Engineer: An arginine with a glutamate right beside it marks a loop at this site on glutathione-specific gamma-glutamylcyclotransferase from Rhodobacterales.

The target sequence is: MTAWFFGYGSLVNRATHSYPQAQRARLHNWRRVWVRTAMREVVFLSIHPAPDHEIDGLIAAVPNANWTALDARETGYDRVKVTNDVENDVDASHIAAYRVTPEMQREAGKHFILLSYLDTVAQGFREEFGPAGVEAFFATTDGWDAPVFDDRGSPRYPRACDTTHAENVQVDRLLAQVQ

The starting nanobody is: QVQLVESGGALVQPGGSLRLSCAASGFTVSDAFMRWYRQAPGKEREWVAAIFSITGDTTYEDSVKGRFTISRDDARNTVYLQMNSLKPEDTAVYYCAASLDLGPDDALGGDGNDHWGQGTQVTVSS

Computed backbone of the complex, before any changes:
């Protein structure tokens, strides 16, 4: 069995993991969405069904079909099979994405987007797809009504990457357009 | 070493009040998402109250709204649960819990808490 994940958030940033054979891919019939959960005070990035829509992302191999480390990284998410929705050039018998289930969602109301997390995700899209890829990330993501907490001075996201001034400026500009 | 130590649990009569304390060490309570949970005999642990690290906003489970208040004292590095108008159904072991990491894809337990206290018993009985 050849197992692959489809990443649409932090997994697009290759600095956050070392999974092999990583390459660009596209997921059809889904959109990204910010969701509130009972687990954290931050919003989680997830996906929801959206017929005739598509999102860019990254696929990578899961060696020996051993999902243990990814499942631990993606606590609060369920694995969902997306094999037939992923446009790709690999010979994969199984492609999975991580999705926050409705049971984990909460209407707590005060959740926020963590800026160091958003920066890390955007950096991944910029590296894989260029500056236009970051624009597409913003355009294909729903739920931007959550406030943003600016933690750039002391990043709180454990996988936060160092970002350049140009990267930060692009994120700030695009945030202003969706907030 | 991160520790959470609850105290203040007691036997009280219905209608009474009680204040629980959760003393923290090894981290600063204002940097963490702090929550109270409770577990009644034969039931699953349930969330009671939370205080957000950044905003200080508080949220409550419906059955305790208006009766319970979560607060924190940064100088003492302690979180409190003030419980008023206590009812027999409030009888439970009360737990303090903390979430220190803010990443949405961090490796944590199913409820998102990194650390738990040992619990303090509250009994409401006439």
């Amino acid at each position: 069995m050849t197992a692959w994940f489809f990443g649409y958030g932090s997994l697009v940033n290759r600095a956050t993991h070392s999974y092999p054979q990583a390459q660009r891919a596209r997921l059809h019939n889904w959109r990204r969405v910010w969701v509130r959960t009972a687990m954290r005070e931050v919003v989680f990035l997830s996906i929801h069904p959206a017929p005739d829509h598509e999102i860019d992302g990254l696929i990578a191999a899961v060696p020996n079909a051993n999902w243990t480390a990814l499942d631990a990284r993606e606590t609060g998410y369920d694995r969902v099979k997306v094999t037939n929705d992923v446009e790709n050039d690999v010979d994969a018998s199984h492609i999975a994405a991580y999705r926050v289930t409705p049971e984990m969602q909460r209407e707590a109301g005060k959740h926020f987007i963590l800026l160091s997390y958003l920066d890390t995700v955007a950096q991944g899209f910029r590296e894989e797809f260029g500056p236009a890829g970051v624009e597409a990330f913003f355009a294909t993501t729903d739920g931007w009504d959550a406030p943003v907490f600016d933690d750039r001075g002391s990043p709180r996201y454990p996988r936060a990457c160092d970002t350049t001034h140009a990267e930060n400026v692009q994120v700030d500009r695009l945030l202003a357009q969706v907030q | 070493q991160v520790q959470l130590v609850e105290s203040g649990g007691a036997l009280v009569q219905p209608g009474g009040s009680l204040r629980l304390s959760c003393a923290a060490s090894g981290f600063t309570v204002s940097d963490a998402f702090m929550r109270w949970y409770r577990q009644a005999p034969g039931k699953e642990r349930e969330w009671v109250a939370a205080i957000f690290s950044i905003t200080g906003d508080t949220t409550y489970e419906d059955s305790v709204k208006g009766r319970f208040t979560i607060s924190r004292d940064d100088a003492r590095n302690t979180v409190y649960l003030q419980m008023n108008s206590l009812k027999p159904e409030d009888t439970a072991v009360y737990y303090c819990a903390a979430s220190l990491d803010l990443g949405p894809d961090d490796a944590l337990g199913g409820d998102g808490n990194d650390h738990w206290g040992q619990g303090t018993q509250v009994t409401v009985s006439s």

Analyst: That pair is the target's Arg40 and Glu41. Numbering runs sequentially along each chain, with no antibody scheme. All structures and outcomes here are computed, not measured.

Engineer: In the binder's CDR1, Arg35 hydrogen-bonds to the backbone of target Ala38. What does Arg35Gln do?

Analyst: It outperforms the starting design in silico and becomes the reference, on which new variants are built and against which they are judged. Gln35 only grazes Ala38, while binder Leu102 gains contact with target Val42. Removing a positive charge near the target's Arg40 may be worth more than the hydrogen bond.

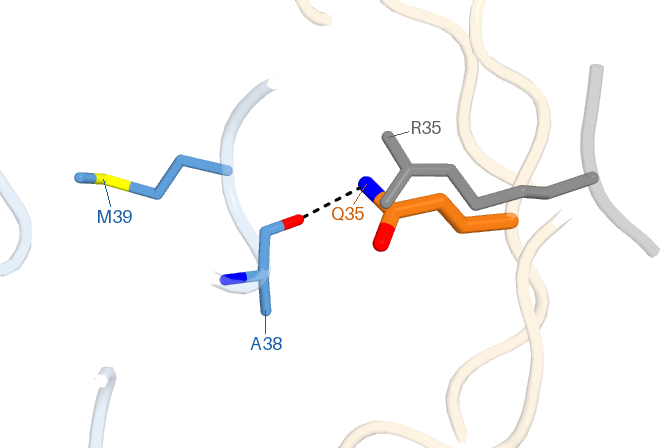
Arg35Gln near target Ala38 and Met39, with the old side chain gray, the new one orange and target residues blue. Only one of the repeated predictions is pictured each time, with dashes for its possible hydrogen bonds; the text follows the consensus of the predictions, so the two can differ.

Engineer: Asp101 in CDR3 has a backbone hydrogen bond and a salt bridge to target Arg40. How does Asp101Thr fare?

Analyst: It comes out about level, so the reference stays. Threonine hardly reaches Arg40. Elsewhere, binder Asp106 meets target Pro158 and binder Pro104 leaves target Tyr157, so adjustments in the loop may offset the loss.

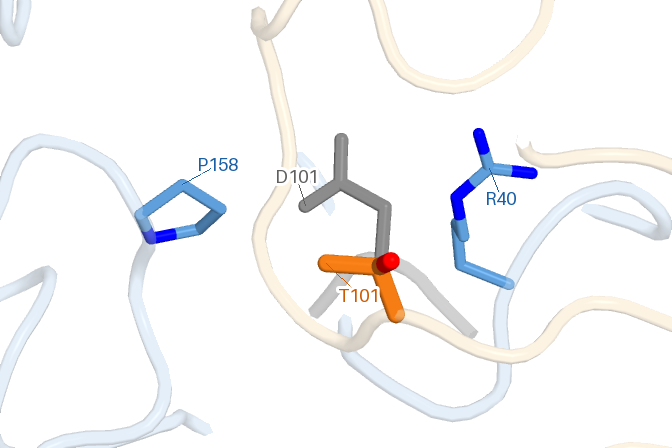
Asp101Thr with target Arg40 and Pro158.

Engineer: Ser53 in CDR2 hydrogen-bonds to target Glu41 through both backbone and side chain. What about Ser53Lys?

Analyst: That variant underperforms in silico. The lysine cannot be placed reliably, so contacts offer no explanation. Despite its complementary charge, it may be too long for the space serine occupies.

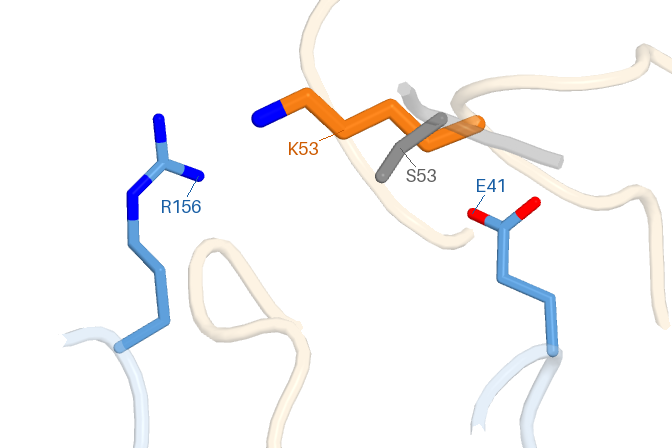
Ser53Lys with target Glu41 and Arg156.

Engineer: Its neighbor Ile54 rests against target Phe112 and Phe149. What happens with Ile54Arg?

Analyst: It underperforms the reference. Arginine keeps Phe149, loses Phe112 and lies close to the target's Arg156. It probably trades a useful hydrophobic contact for charge repulsion.

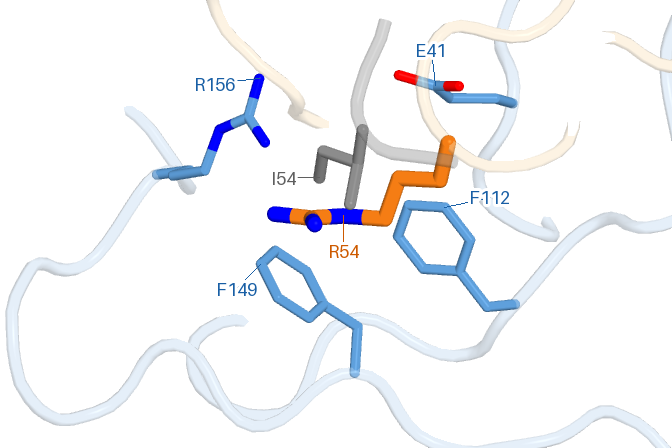
Ile54Arg among target Glu41, Phe112, Phe149 and Arg156.

Engineer: Back in CDR1, Gln35 just brushes target Ala38. How does Gln35Phe compare?

Analyst: In silico it underperforms, and glutamine stays. No dependable pose emerges. Since glutamine beats both arginine and phenylalanine, the position may suit a neutral, polar side chain of moderate size.

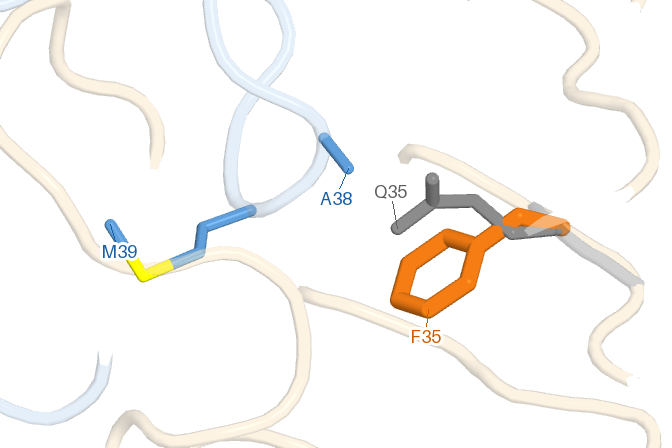
Gln35Phe laid onto the earlier design's pose, with target Ala38 and Met39.

Engineer: And Ile54Tyr, where the binder's isoleucine contacts target Phe112 and Phe149?

Analyst: It roughly ties with the reference and is not kept. Tyrosine touches both rings, though binder Asp105 loses its salt bridge to target Arg159. Taken with the arginine result, this suggests that either an aliphatic or an aromatic residue serves if it covers the hydrophobic patch.

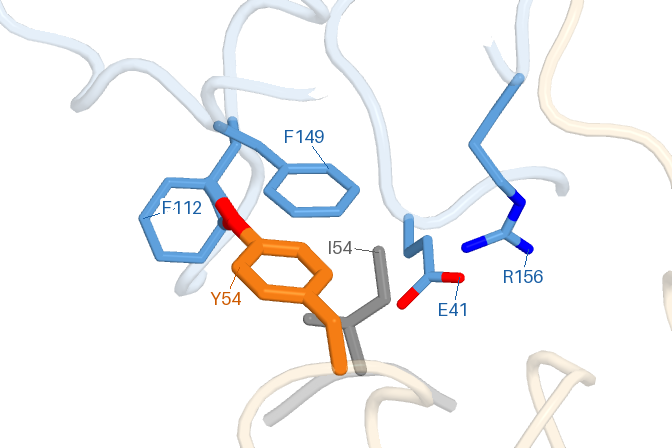
Ile54Tyr among target Glu41, Phe112, Phe149 and Arg156.

Engineer: Phe52 in CDR2 lies against target Glu41, Lys110 and His111. What comes of Phe52Trp?

Analyst: The prediction is essentially unchanged, so phenylalanine remains. Tryptophan keeps those contacts, reaches target Gly109 and hydrogen-bonds to the backbones of Glu41 and Lys110. The new bonds may only repay the cost of stripping water from the polar groups.

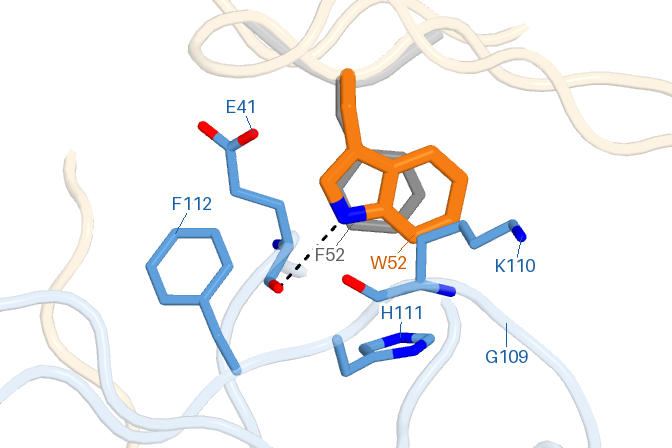
Phe52Trp with target Glu41, Gly109, Lys110, His111 and Phe112.

Engineer: Asp57, also in CDR2, leans on target Lys110. What is the effect of Asp57Pro?

Analyst: It underperforms by a wide margin in silico. There is no trustworthy pose to interpret, but proline restricts the backbone and removes an amide hydrogen, which could distort CDR2.

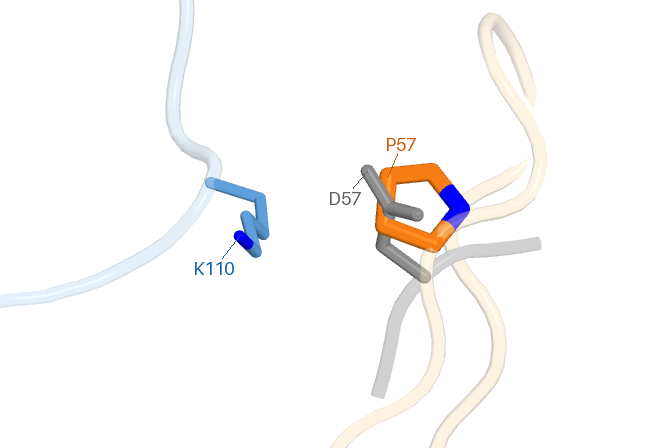
Asp57Pro beside target Lys110.

Engineer: Ser99 in CDR3 makes only glancing contact with target Met39 and Arg40 in the reference. How about Ser99Ile?

Analyst: The mutation underperforms. Isoleucine settles against Arg40, but binder Leu102 loses target Val42. A branched side chain here may push the neighboring part of the loop out of place.

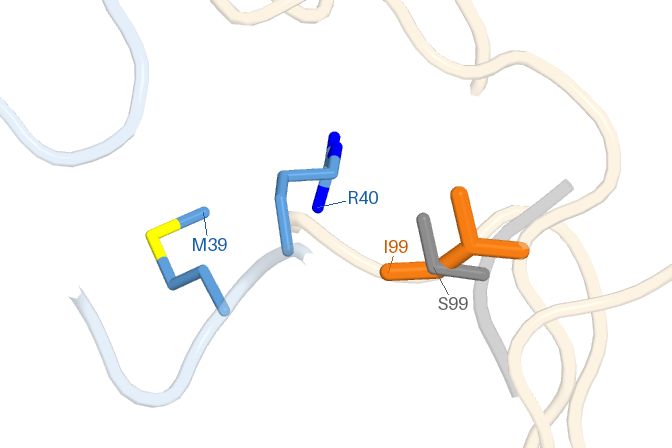
Ser99Ile with target Met39 and Arg40.

Engineer: Phe52Val replaces the binder ring that meets target Glu41, Lys110 and His111. Where does it land?

Analyst: It underperforms the reference in silico. Of those partners valine retains only Glu41, and binder Leu102 comes away from target Val42. With tryptophan tolerated, the likely need is a side chain broad enough to span both target loops.

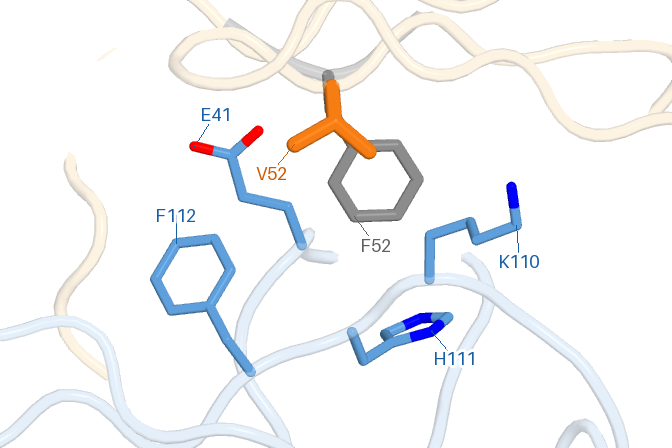
Phe52Val with target Glu41, Lys110, His111 and Phe112.

Engineer: Pro104 in CDR3 nestles among target Val42, Phe44, Tyr117 and Tyr157. What does Pro104Met give?

Analyst: A result on par with the reference, which keeps its proline. Methionine merely skims target Phe44, Arg73 and Thr75. The contacts don't explain why giving up that packing costs so little.

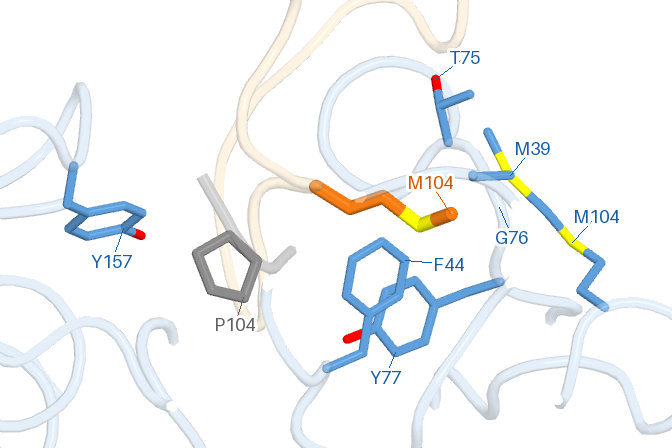
The binder's Pro104Met with target Met39, Phe44, Thr75, Gly76, Tyr77, Met104 and Tyr157.

Engineer: What about Ser99Asp, at the binder serine that lightly touches target Met39 and Arg40?

Analyst: In silico, this one underperforms. Aspartate forms a salt bridge with Arg40, binder Asp57 forms one with target Lys110, and binder Ala107 and Leu108 reach target Leu11. Yet binder Leu102 loses target Val42, as it does with isoleucine. Small size may matter more here than charge pairing.

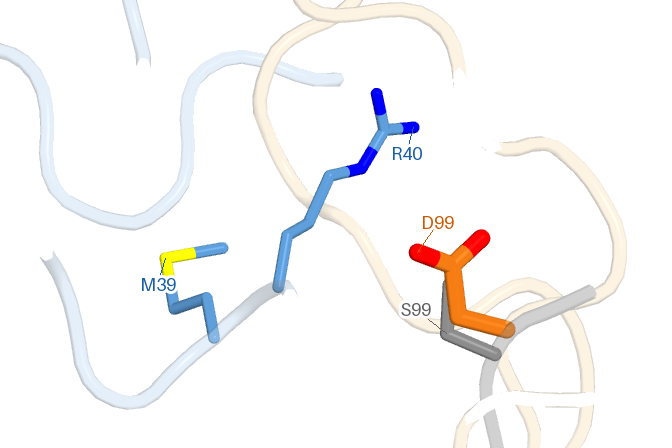
Ser99Asp with target Met39 and Arg40.

Engineer: Thr59 in CDR2 sits just within reach of target Gly109 and Lys110. How does Thr59His do?

Analyst: It underperforms the reference. Histidine presses against Gly109, and binder Ile54 and Thr55 gain contact with target Glu41 and Phe112, respectively. However, binder Asp57 leaves Lys110, and binder Asp105 loses its salt bridge to target Arg159. Those losses may outweigh the gains.

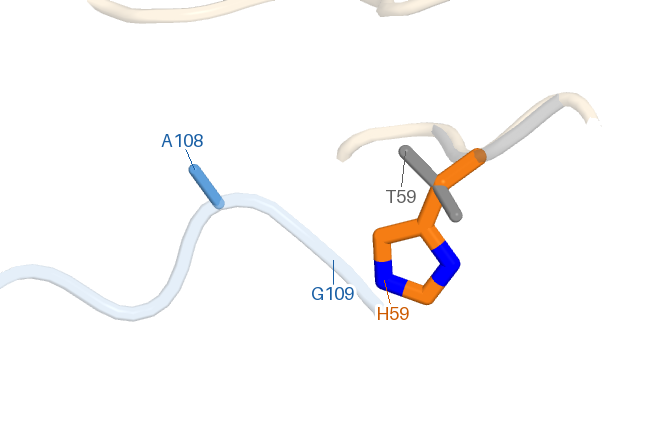
Thr59His with target Ala108 and Gly109, the old binder laid onto the new pose.

Engineer: Ser53Tyr changes the binder serine that hydrogen-bonds to target Glu41. What is predicted?

Analyst: The variant underperforms. Tyrosine keeps the backbone bond and reaches target Phe149, but the side-chain bond is gone. Although binder Ile54 and Thr55 gain contacts, binder Phe33 loses target Arg40 and Glu41, and binder Phe52 loses target Lys110. As with lysine, the position seems to lack room for a large residue.

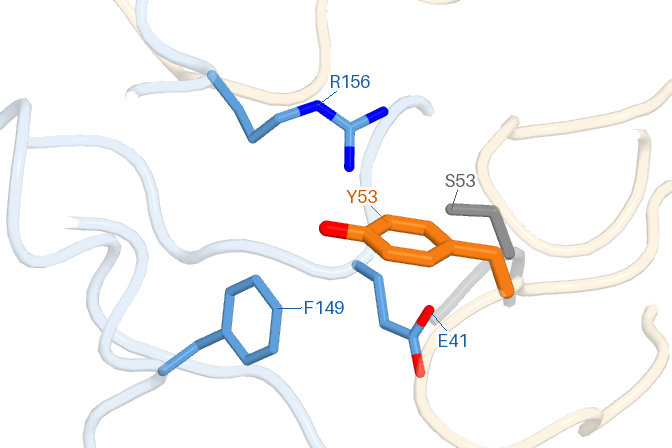
Ser53Tyr with target Glu41, Phe149 and Arg156.

Engineer: Gly103 in CDR3 has faint contact with target Arg40, Phe44, Tyr157 and Pro158. What does Gly103Phe do?

Analyst: It outperforms by a large margin in silico and becomes the reference, with Gln35 retained. The ring lies against target Leu114 and Arg156, and the pose shifts. Binder Gln35 and framework Tyr37 now hydrogen-bond to target Arg106, and binder Thr59 meets target Lys110, while binder Pro104 leaves target Tyr117 and Tyr157. A ring suits both leucine's nonpolar surface and arginine's flat, charged end, so the gain plausibly combines that fit with the new pose.

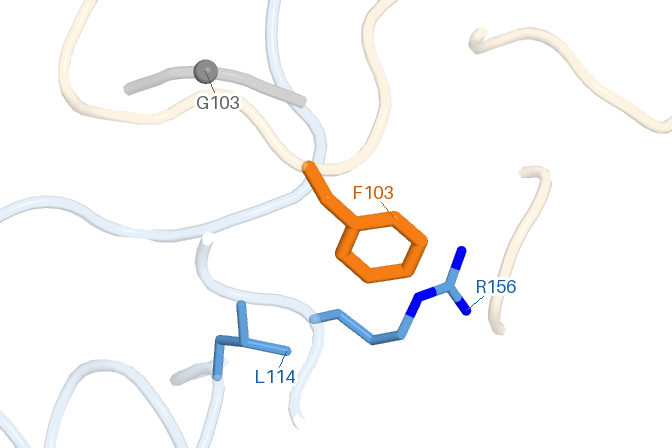
Gly103Phe with target Leu114 and Arg156, the old binder laid onto the new pose.

Engineer: In this reference, Phe33 of CDR1 covers target Met39, Arg40 and Glu41. How does Phe33Met fare?

Analyst: It underperforms heavily. Methionine holds only Arg40, and the pose moves. Binder Asp31 gains a backbone hydrogen bond to target Arg156, and binder Phe52 reaches Met39 and Arg40. But binder Gln35 and Tyr37 lose their bonds to target Arg106, and Gln35 also loses one to the backbone of target Ala38. The rigid ring probably helps set the binder's orientation.

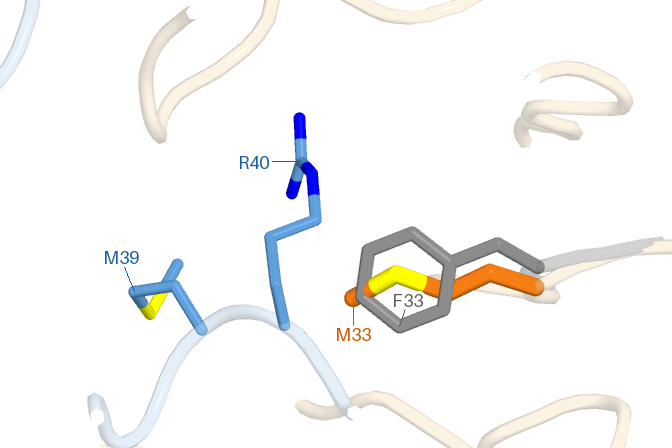
Phe33Met with target Met39 and Arg40, the old binder laid onto the new pose.

Engineer: Binder Phe103 rests on target Leu114 and Arg156. What happens with Phe103Tyr?

Analyst: In silico it greatly underperforms the reference. The pose shifts and the ring moves to target Tyr157 and Pro158. Binder Pro104 trades target Arg40 for Tyr117, binder Asp105 gains a backbone hydrogen bond to target Tyr77, and binder Asp106 loses its salt bridge to target Arg159. The added hydroxyl may be hard to accommodate beside Leu114, forcing the loop to rearrange.

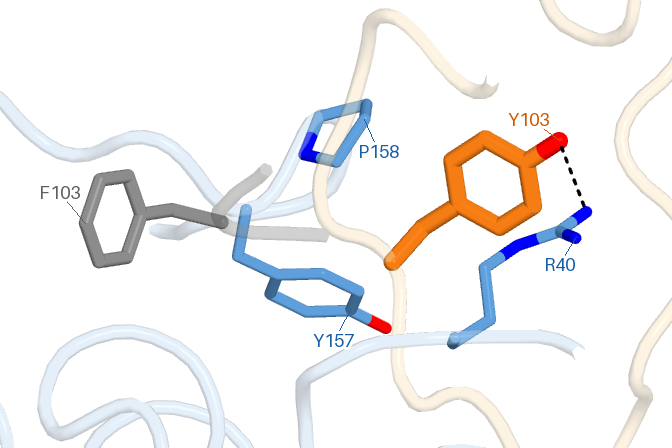
Phe103Tyr with target Arg40, Tyr157 and Pro158, the old binder laid onto the new pose.

Engineer: Which design is best overall?

Analyst: The one carrying Arg35Gln and Gly103Phe. It far outperforms the start in silico, and its interface is predicted with confidence.

Its sequence is: QVQLVESGGALVQPGGSLRLSCAASGFTVSDAFMQWYRQAPGKEREWVAAIFSITGDTTYEDSVKGRFTISRDDARNTVYLQMNSLKPEDTAVYYCAASLDLFPDDALGGDGNDHWGQGTQVTVSS

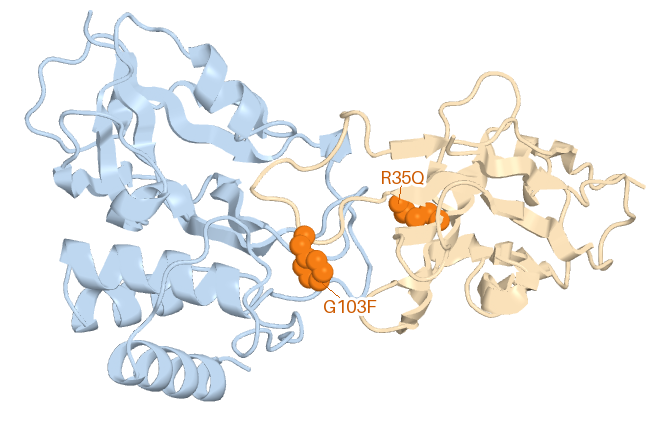
The whole final complex, with the target pale blue, the binder pale orange and side chains that differ from the start as orange spheres.

Engineer: So what does this target want from a binder?

Analyst: The predictions favor surrounding the target's Arg40 and Glu41. On the binder, that means a ring at 33, a broad aromatic at 52 and small residues such as serine at 53 and 99. They also favor isoleucine or tyrosine at 54 against target Phe112 and Phe149, a neutral polar residue at 35, and especially phenylalanine at 103 against target Leu114 and Arg156.

In the final model, CDR3 aspartates answer the site's positive charge: Asp101, Asp111 and Asp114 pair with target Arg40, Asp105 with target Arg159, and Asp106 with target Arg73 and Arg159. Their individual worth is mostly untested, and Asp101 is replaceable in the earlier pose.

The predictions disfavor arginine at binder positions 35 and 54, phenylalanine at 35, larger residues at 53 and 99, valine at 52 and histidine at 59. The heaviest penalties fall on proline at 57, methionine at 33 and tyrosine at 103. An added hydrogen bond or salt bridge is no assurance of better predicted binding, so each mutation needs judging by its effect on the whole interface.